# Side-chain replacements in an antibody Fv against an XRE family regulator

The starting design was an antibody Fv modelled against a mostly helical stretch of an XRE family transcriptional regulator from Flavobacteriaceae. The binding labels here rest on scoring of predicted interfaces, so structures and outcomes alike were computed, not measured.

Target: MQRICIYSKDICWITGKSERYARDILRDIRLLHKKKKHQLITIAEACDYLGLPYDQVCELLNRRT

Starting Fv: VH: QVQLQQPGAELVKPGASVKLSCKASGYPISELIFNWVKQRPGQGLEWIGNINTDDGSTNYNEKFKRKATLTVDTSSSTAYMQLSSLTSDDSAVYYCVRSVKYSGILPYWGQGTLVTVSA VL: DIVMTQAAPSVSVTPGESVSISCRSSKSISSSNYSSSVYWFLQRPGQSPQLLIYRISRRASGVPDRFSGSGSGTAFTLRISRVEAEDVGVYYCLQSSPSSGTFGAGTKLELK

Modelled complex:
Amino acid sequence: MQRICIYSKDICWITGKSERYARDILRDIRLLHKKKKHQLITIAEACDYLGLPYDQVCELLNRRT
Amino acid sequence: QVQLQQPGAELVKPGASVKLSCKASGYPISELIFNWVKQRPGQGLEWIGNINTDDGSTNYNEKFKRKATLTVDTSSSTAYMQLSSLTSDDSAVYYCVRSVKYSGILPYWGQGTLVTVSA
Amino acid sequence: DIVMTQAAPSVSVTPGESVSISCRSSKSISSSNYSSSVYWFLQRPGQSPQLLIYRISRRASGVPDRFSGSGSGTAFTLRISRVEAEDVGVYYCLQSSPSSGTFGAGTKLELK
């Protein structure tokens, strides 16, 4: 199964930073992309915002739960 | 959608002060950074400073440190900028801009308040 | 203190053709520094500035793909292909971070 969406726990894991940081990052992404309340955030959007390599992040997230 | 409401115009006398407001609404709304940008008629944009609604912390462009004071009322999601000791050089449009927290991206702009300093 | 210089105060273009707008910074800006970077805005007559490009080359939400940004080091470019009447206005580059910001003086785009 391939994950498309990213959540605060994932950001904590890939960055090693706090839950507060992860929630702030997700809020920043919502503001940047003009997300509506129901819209989810994708791994691609998070990688773009954080400057992380998409393929490596996808591989990491799909190997660990 | 994020929306920023600013009054359209303010007419003030030289030497006085004016307090400009910027009310944020829409989703998401909490833990916002408000920036202020000045534009004199026929001139370019100047960044004045910003304020974080979470802890009230501020950053100022050195040029405006003695001119502008930024405050926020988190209960009403309203940012304020007070401009002191007004002169004709302060006549300009003042934009409020909602930014993200961890970069310098400025995605949401208010319509601006035209401040006219006239005797 | 970073200074952003837009050497051309205006450019003229025939509708349907392409134009490039240049911006230079007084210090090198690392493409790997995602918190402090270069941005482009369009201000149409009588309107607020609108974000076009963030982090040198990324288009903001709703911006057509005929707008593109590029650059590295101290030299940055906004390219507009197939220019339309709606593209008339003043284009500003910005260097900014969470704690600072410096705009270029602007470049006015006019139609021939």

Numbering runs sequentially along each chain. Binder residues carry HC (heavy chain) or LC (light chain), and unprefixed residues are the target's.

CDR-H3 lay along the target helix bearing Y21, D24, I25, D28, L31 and L32. HC E31 and HC D54 paired with arginines on that helix, HC Y27 reached toward the loop at K36 and K37, and the light chain sat near D48 and G51. Each design was compared with the parent, meaning the best design up to that point.

## 1. HC K101N

HC K101, in CDR-H3, formed a salt bridge with D24 and a backbone hydrogen bond to D28, while lying near the like charges of R20 and R27. Scoring placed the predicted binding of HC K101N far below the parent's.

No reliable pose emerged. Asparagine is short and neutral, so losing the D24 pairing probably outweighed any relief from the arginines.

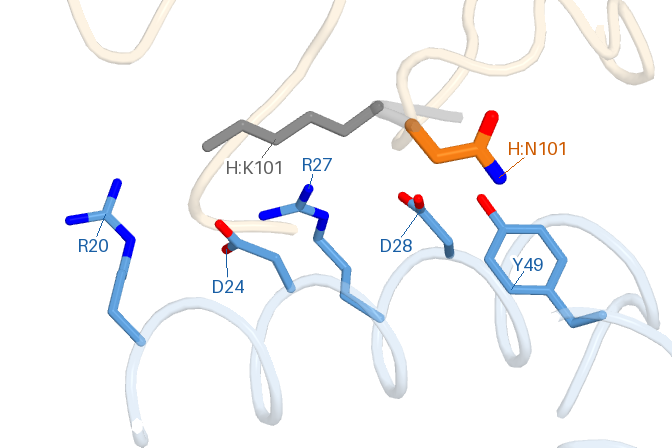
HC K101N laid onto the parent's pose near R20, D24, R27 and D28, with the old side chain gray, the new one orange and target residues blue. Here and below, any dashes link polar atoms that lie close in one sampled model; the text goes by what most predictions agree on, which may be fewer bonds.

## 2. HC I105T and LC Y34V

HC I105 in CDR-H3 rested against L32, and LC Y34 in CDR-L1 against G51. Applied together, the replacements yielded a tighter predicted binder, which became the parent.

Both smaller residues only grazed the target, threonine at L32 and valine along D48 to G51. However, HC Y102 gained packing and a backbone hydrogen bond with Y49, and LC R55 gained a salt bridge with D48. Less bulk may have let the neighbors settle in, though neither replacement was tested alone.

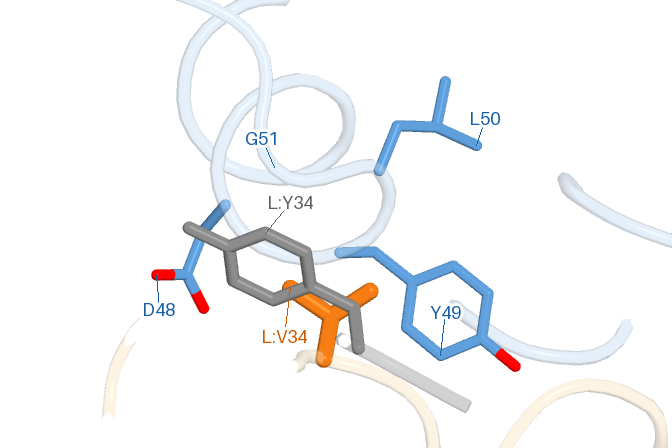
LC Y34V beside D48, Y49, L50 and G51.

## 3. LC R55H

LC R55, in CDR-L2, held D48 through a salt bridge and a hydrogen bond to its backbone. Essentially no effect on affinity was expected from histidine, and the parent stayed.

Histidine kept the hydrogen bond and lay against Y49, while CDR-H3 contacts shuffled. The new packing may have offset the lost salt bridge.

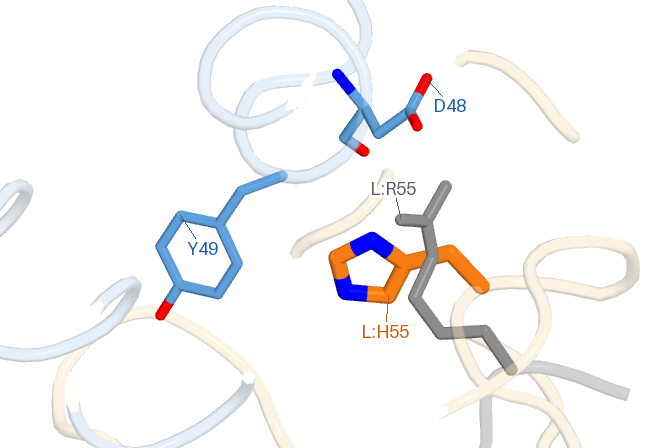
LC R55H with D48 and Y49.

## 4. HC Y108R

HC Y108, at the end of CDR-H3, packed against L31 and K34 and hydrogen-bonded to the L31 backbone. The arginine form was predicted to grip the target far less tightly.

The complex could not be placed with confidence. Trading a flat ring for a positive charge beside the lysine-rich loop plausibly cost packing and added repulsion.

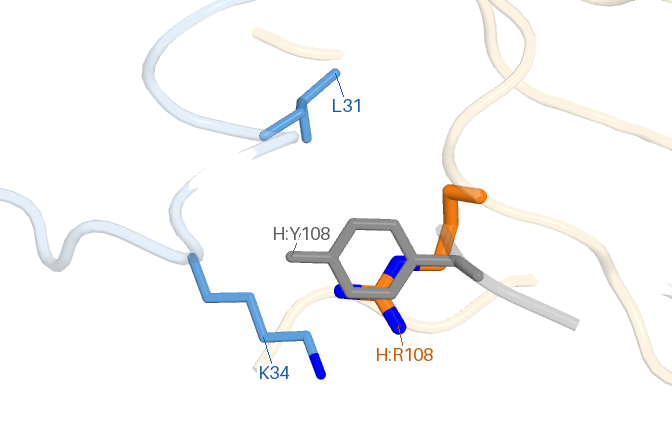
HC Y108R with L31 and K34.

## 5. HC Y108F

This replacement removed just the hydroxyl from the same tyrosine on L31 and K34. Predicted binding was sharply down versus the parent.

Phenylalanine made no consistent target contact. With both alternatives faring badly, a ring alone seemed insufficient, and the hydroxyl's bond to the L31 backbone probably mattered.

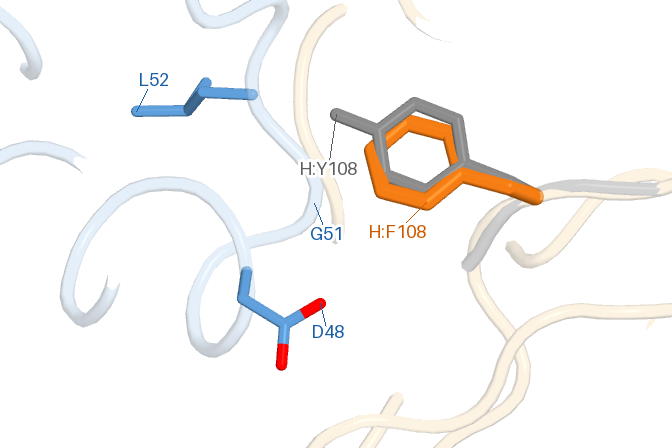
HC Y108F, with the old binder laid onto the new pose, near D48, G51 and L52.

## 6. HC V100R

In the parent, HC V100 of CDR-H3 sat against D28. Scoring put the arginine design far below the parent in predicted affinity.

The model found no dependable pose. Although D28 offered an opposite charge, arginine was probably too long and polar for a spot bordered by L31 and L32.

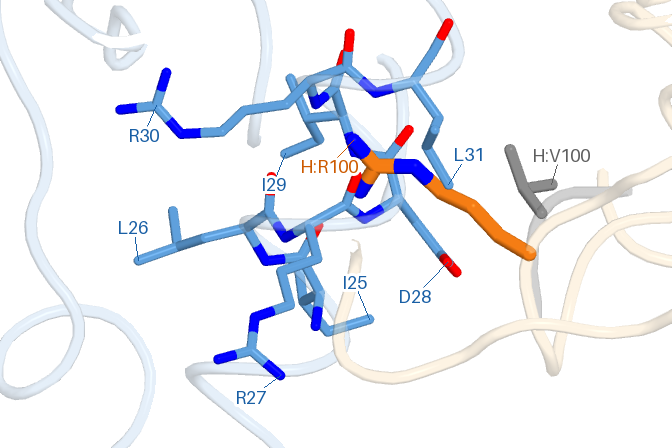
HC V100R laid onto the parent's pose beside target residues I25 through L31.

## 7. HC Y102F

HC Y102, in CDR-H3, packed on Y21, D24, I25 and Y49, with backbone hydrogen bonds to D28 and Y49. Phenylalanine here yielded a tighter modelled binder and was carried forward.

The ring kept Y21, D24, I25 and the D28 bond but lost Y49, so the contacts did not explain the gain. Possibly the hydroxyl had cost more to strip of water than it returned.

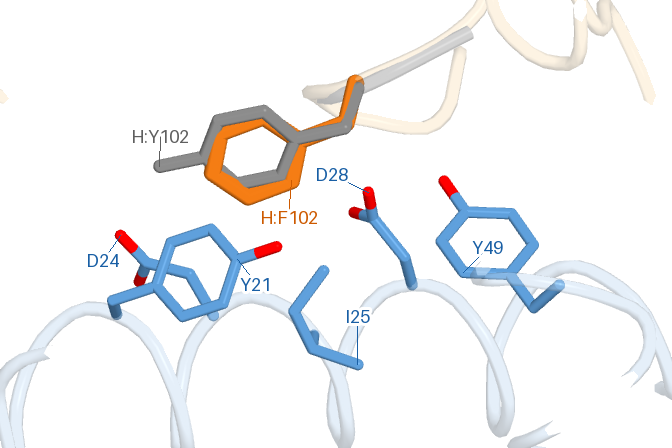
HC Y102F among Y21, D24, I25, D28 and Y49.

## 8. HC F102Y and LC R58F

HC F102 covered Y21, D24 and I25, and LC R58 in CDR-L2 formed a salt bridge with D48. The predicted effect on affinity was strongly detrimental.

Tyrosine added a hydrogen bond to D24, while LC F58 merely leaned on D48. The salt bridge from LC R55 to D48 and the hydrogen bond from HC Y27 to R30 also vanished. Design 7 had already favored phenylalanine over tyrosine, but leaving D48 without either charge partner likely deepened the drop.

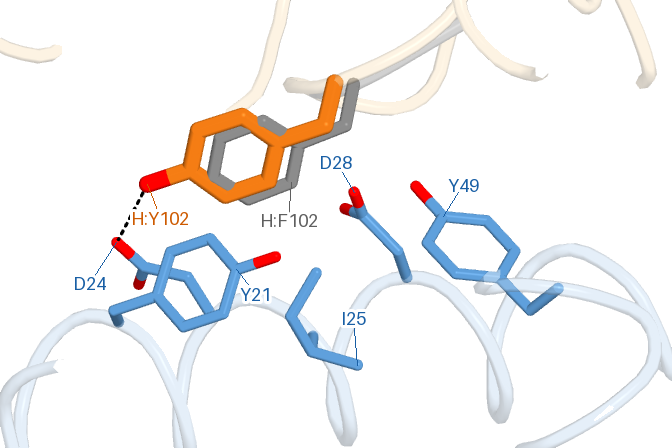
HC F102Y among Y21, D24, I25, D28 and Y49.

## 9. HC E31D and HC D54E

HC E31 in CDR-H1 paired with R27, close to the like-charged D24, and HC D54 in CDR-H2 paired with R20. The doubly replaced form was predicted to grip about as tightly as the parent, which was retained.

Both salt bridges survived, suggesting that the flexible arginines accommodated either length of acid.

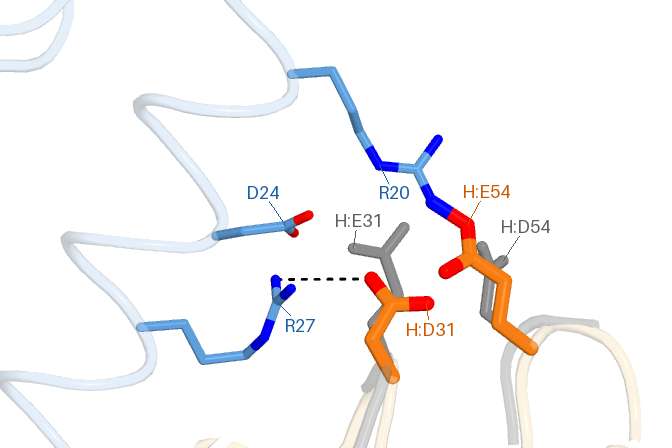
HC E31D and HC D54E with R20, D24 and R27.

## 10. HC L32E and HC F102S

HC L32 in CDR-H1 packed against R27 and L31, and HC F102 against Y21, D24 and I25. With both replacements, computed binding was far down on the parent.

Glutamate found no stable contact. Serine hydrogen-bonded to D28 and Y49 but gave up the ring's packing, and HC Y27 lost R30 and K36. Polar bonds apparently could not replace the nonpolar contact, though the two effects were not separable.

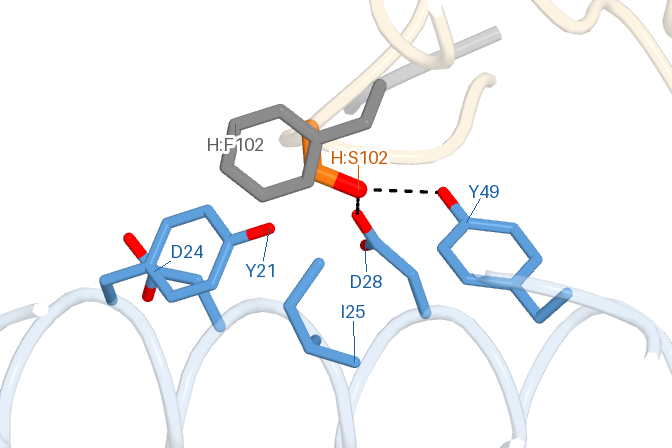
HC F102S among Y21, D24, I25, D28 and Y49.

## 11. HC F102L

Here only the ring over Y21, D24 and I25 was replaced. Scoring placed leucine far below the parent in predicted binding.

Leucine touched the same residues and kept the backbone bond to D28, although LC R55 lost its D48 salt bridge. The contacts explained little, but a flat aromatic face probably fitted this patch better than a branched chain.

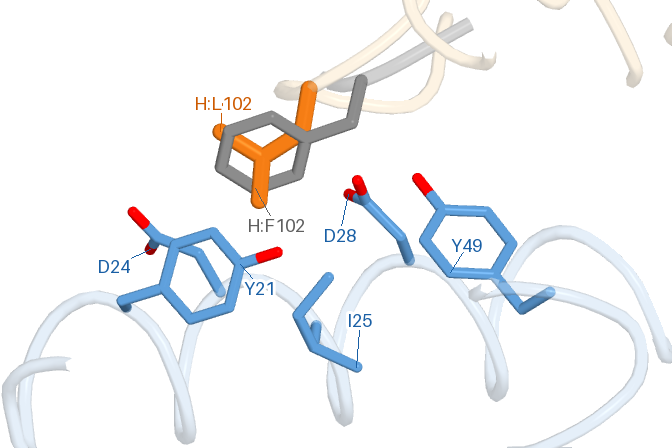
HC F102L among Y21, D24, I25, D28 and Y49.

## 12. HC V100L

HC V100 still packed only on D28. Leucine yielded a tighter predicted binder, making this the new parent.

It kept D28 and reached L32 and Y49, spanning two target helices, while HC E31 picked up a salt bridge with R20. Unlike arginine, leucine presumably filled the space without burying a charge.

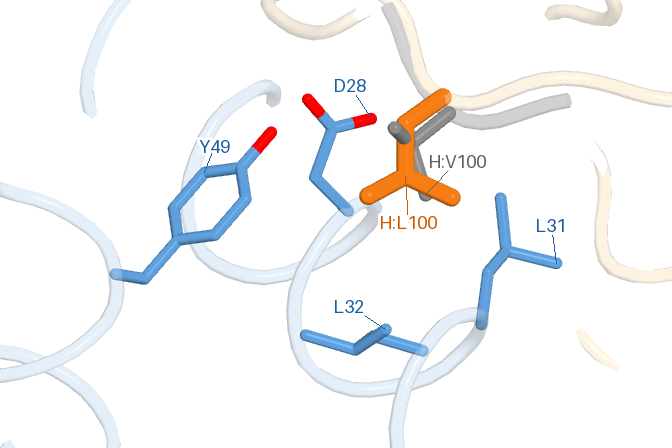
HC V100L with D28, L31, L32 and Y49.

## 13. HC S103A

HC S103, in CDR-H3, only brushed Y49. No appreciable effect on affinity was expected from alanine, so serine stayed.

Alanine and LC V34 both packed on Y49. Those contacts were apparently too marginal to matter, and the serine hydroxyl seemed dispensable.

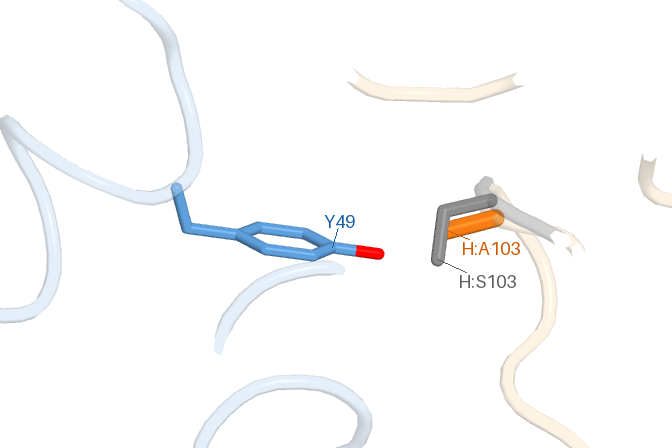
HC S103A beside Y49.

## 14. HC Y27M and HC S103V

HC Y27 in CDR-H1 hydrogen-bonded to R30 and lay against R30, K36 and K37, while HC S103 skimmed Y49. This form was predicted to grip much less tightly than the parent.

Methionine contacted R27 and L31 instead, and valine packed on Y49. HC P28 lost L31, and HC L100 lost Y49. Releasing the basic loop was a plausible cause, but valine could also have crowded HC L100.

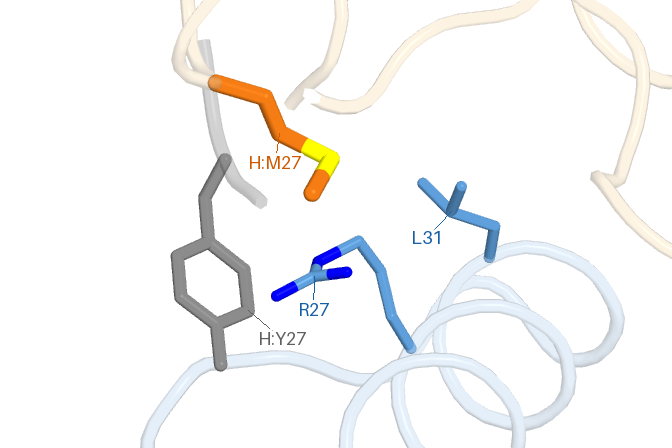
HC Y27M, with the old binder laid onto the new pose, near R27 and L31.

## 15. HC F102K

The phenylalanine on Y21, D24 and I25 was replaced with lysine. Modelled binding was steeply down versus the parent.

No trustworthy pose resulted. Despite the nearby aspartates, a flexible charged chain was probably a poor substitute for the ring on Y21 and I25.

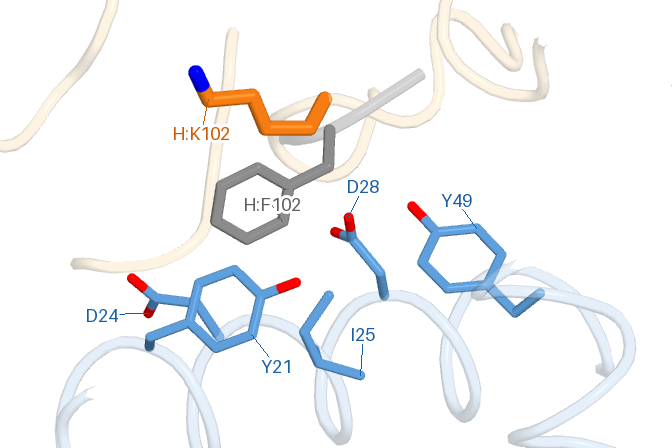
HC F102K laid onto the parent's pose among Y21, D24, I25, D28 and Y49.

## 16. HC F102Y and HC P107S

HC F102 occupied its usual patch on Y21, D24 and I25, and HC P107 in CDR-H3 lightly touched L31. Scoring placed this pair below the parent in predicted binding.

Tyrosine kept the ring's contacts, serine had no lasting ones, and HC Y27 lost its hydrogen bond to R30. The result agreed with the earlier preference for phenylalanine, leaving the proline's contribution unclear.

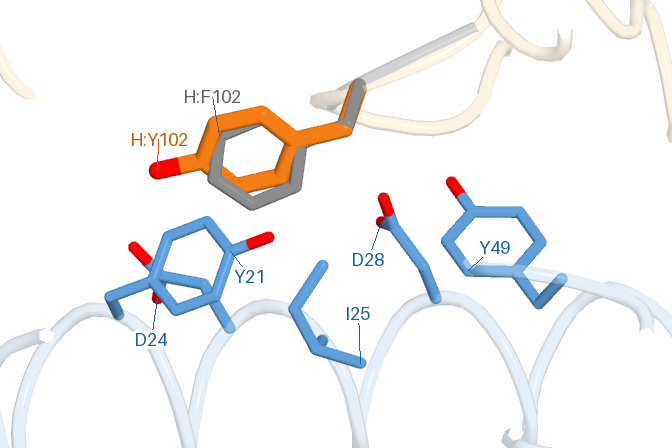
HC F102Y among Y21, D24, I25, D28 and Y49.

## What the target wanted

Design 12 was best overall, carrying HC V100L, HC Y102F, HC I105T and LC Y34V. Its interface was confidently modelled, and its predicted binding was far better than the starting design's.

Final Fv: VH: QVQLQQPGAELVKPGASVKLSCKASGYPISELIFNWVKQRPGQGLEWIGNINTDDGSTNYNEKFKRKATLTVDTSSSTAYMQLSSLTSDDSAVYYCVRSLKFSGTLPYWGQGTLVTVSA VL: DIVMTQAAPSVSVTPGESVSISCRSSKSISSSNVSSSVYWFLQRPGQSPQLLIYRISRRASGVPDRFSGSGSGTAFTLRISRVEAEDVGVYYCLQSSPSSGTFGAGTKLELK

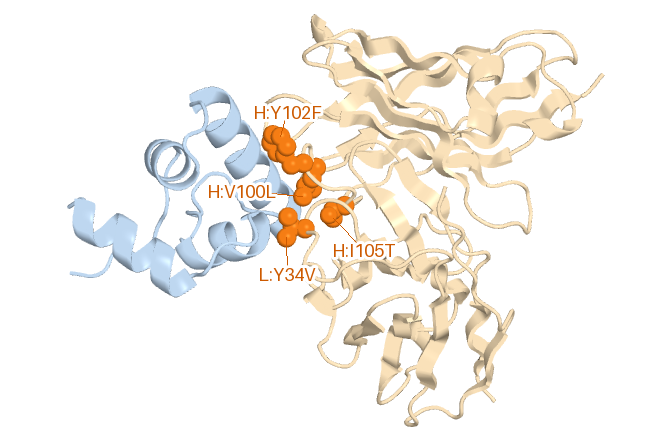
The final complex, with the target pale blue, the binder pale orange and side chains differing from the start as orange spheres.

The predictions favored a CDR-H3 with leucine at HC 100 against D28, L32 and Y49, lysine at HC 101 for D24, phenylalanine at HC 102 over Y21 and I25, and tyrosine at HC 108 bonding to the L31 backbone. Around that core, they favored acids at HC 31 and HC 54 facing R27 and R20. Less certainly, since the evidence came from paired replacements, they supported keeping HC Y27, HC L32 and LC R58, with smaller residues at HC 105 and LC 34.

Histidine at LC 55 and alanine at HC 103 were tolerated. The predictions argued against positive charge at HC 100, HC 102 or HC 108, asparagine at HC 101, and any loss of the ring at HC 102 or the hydroxyl at HC 108.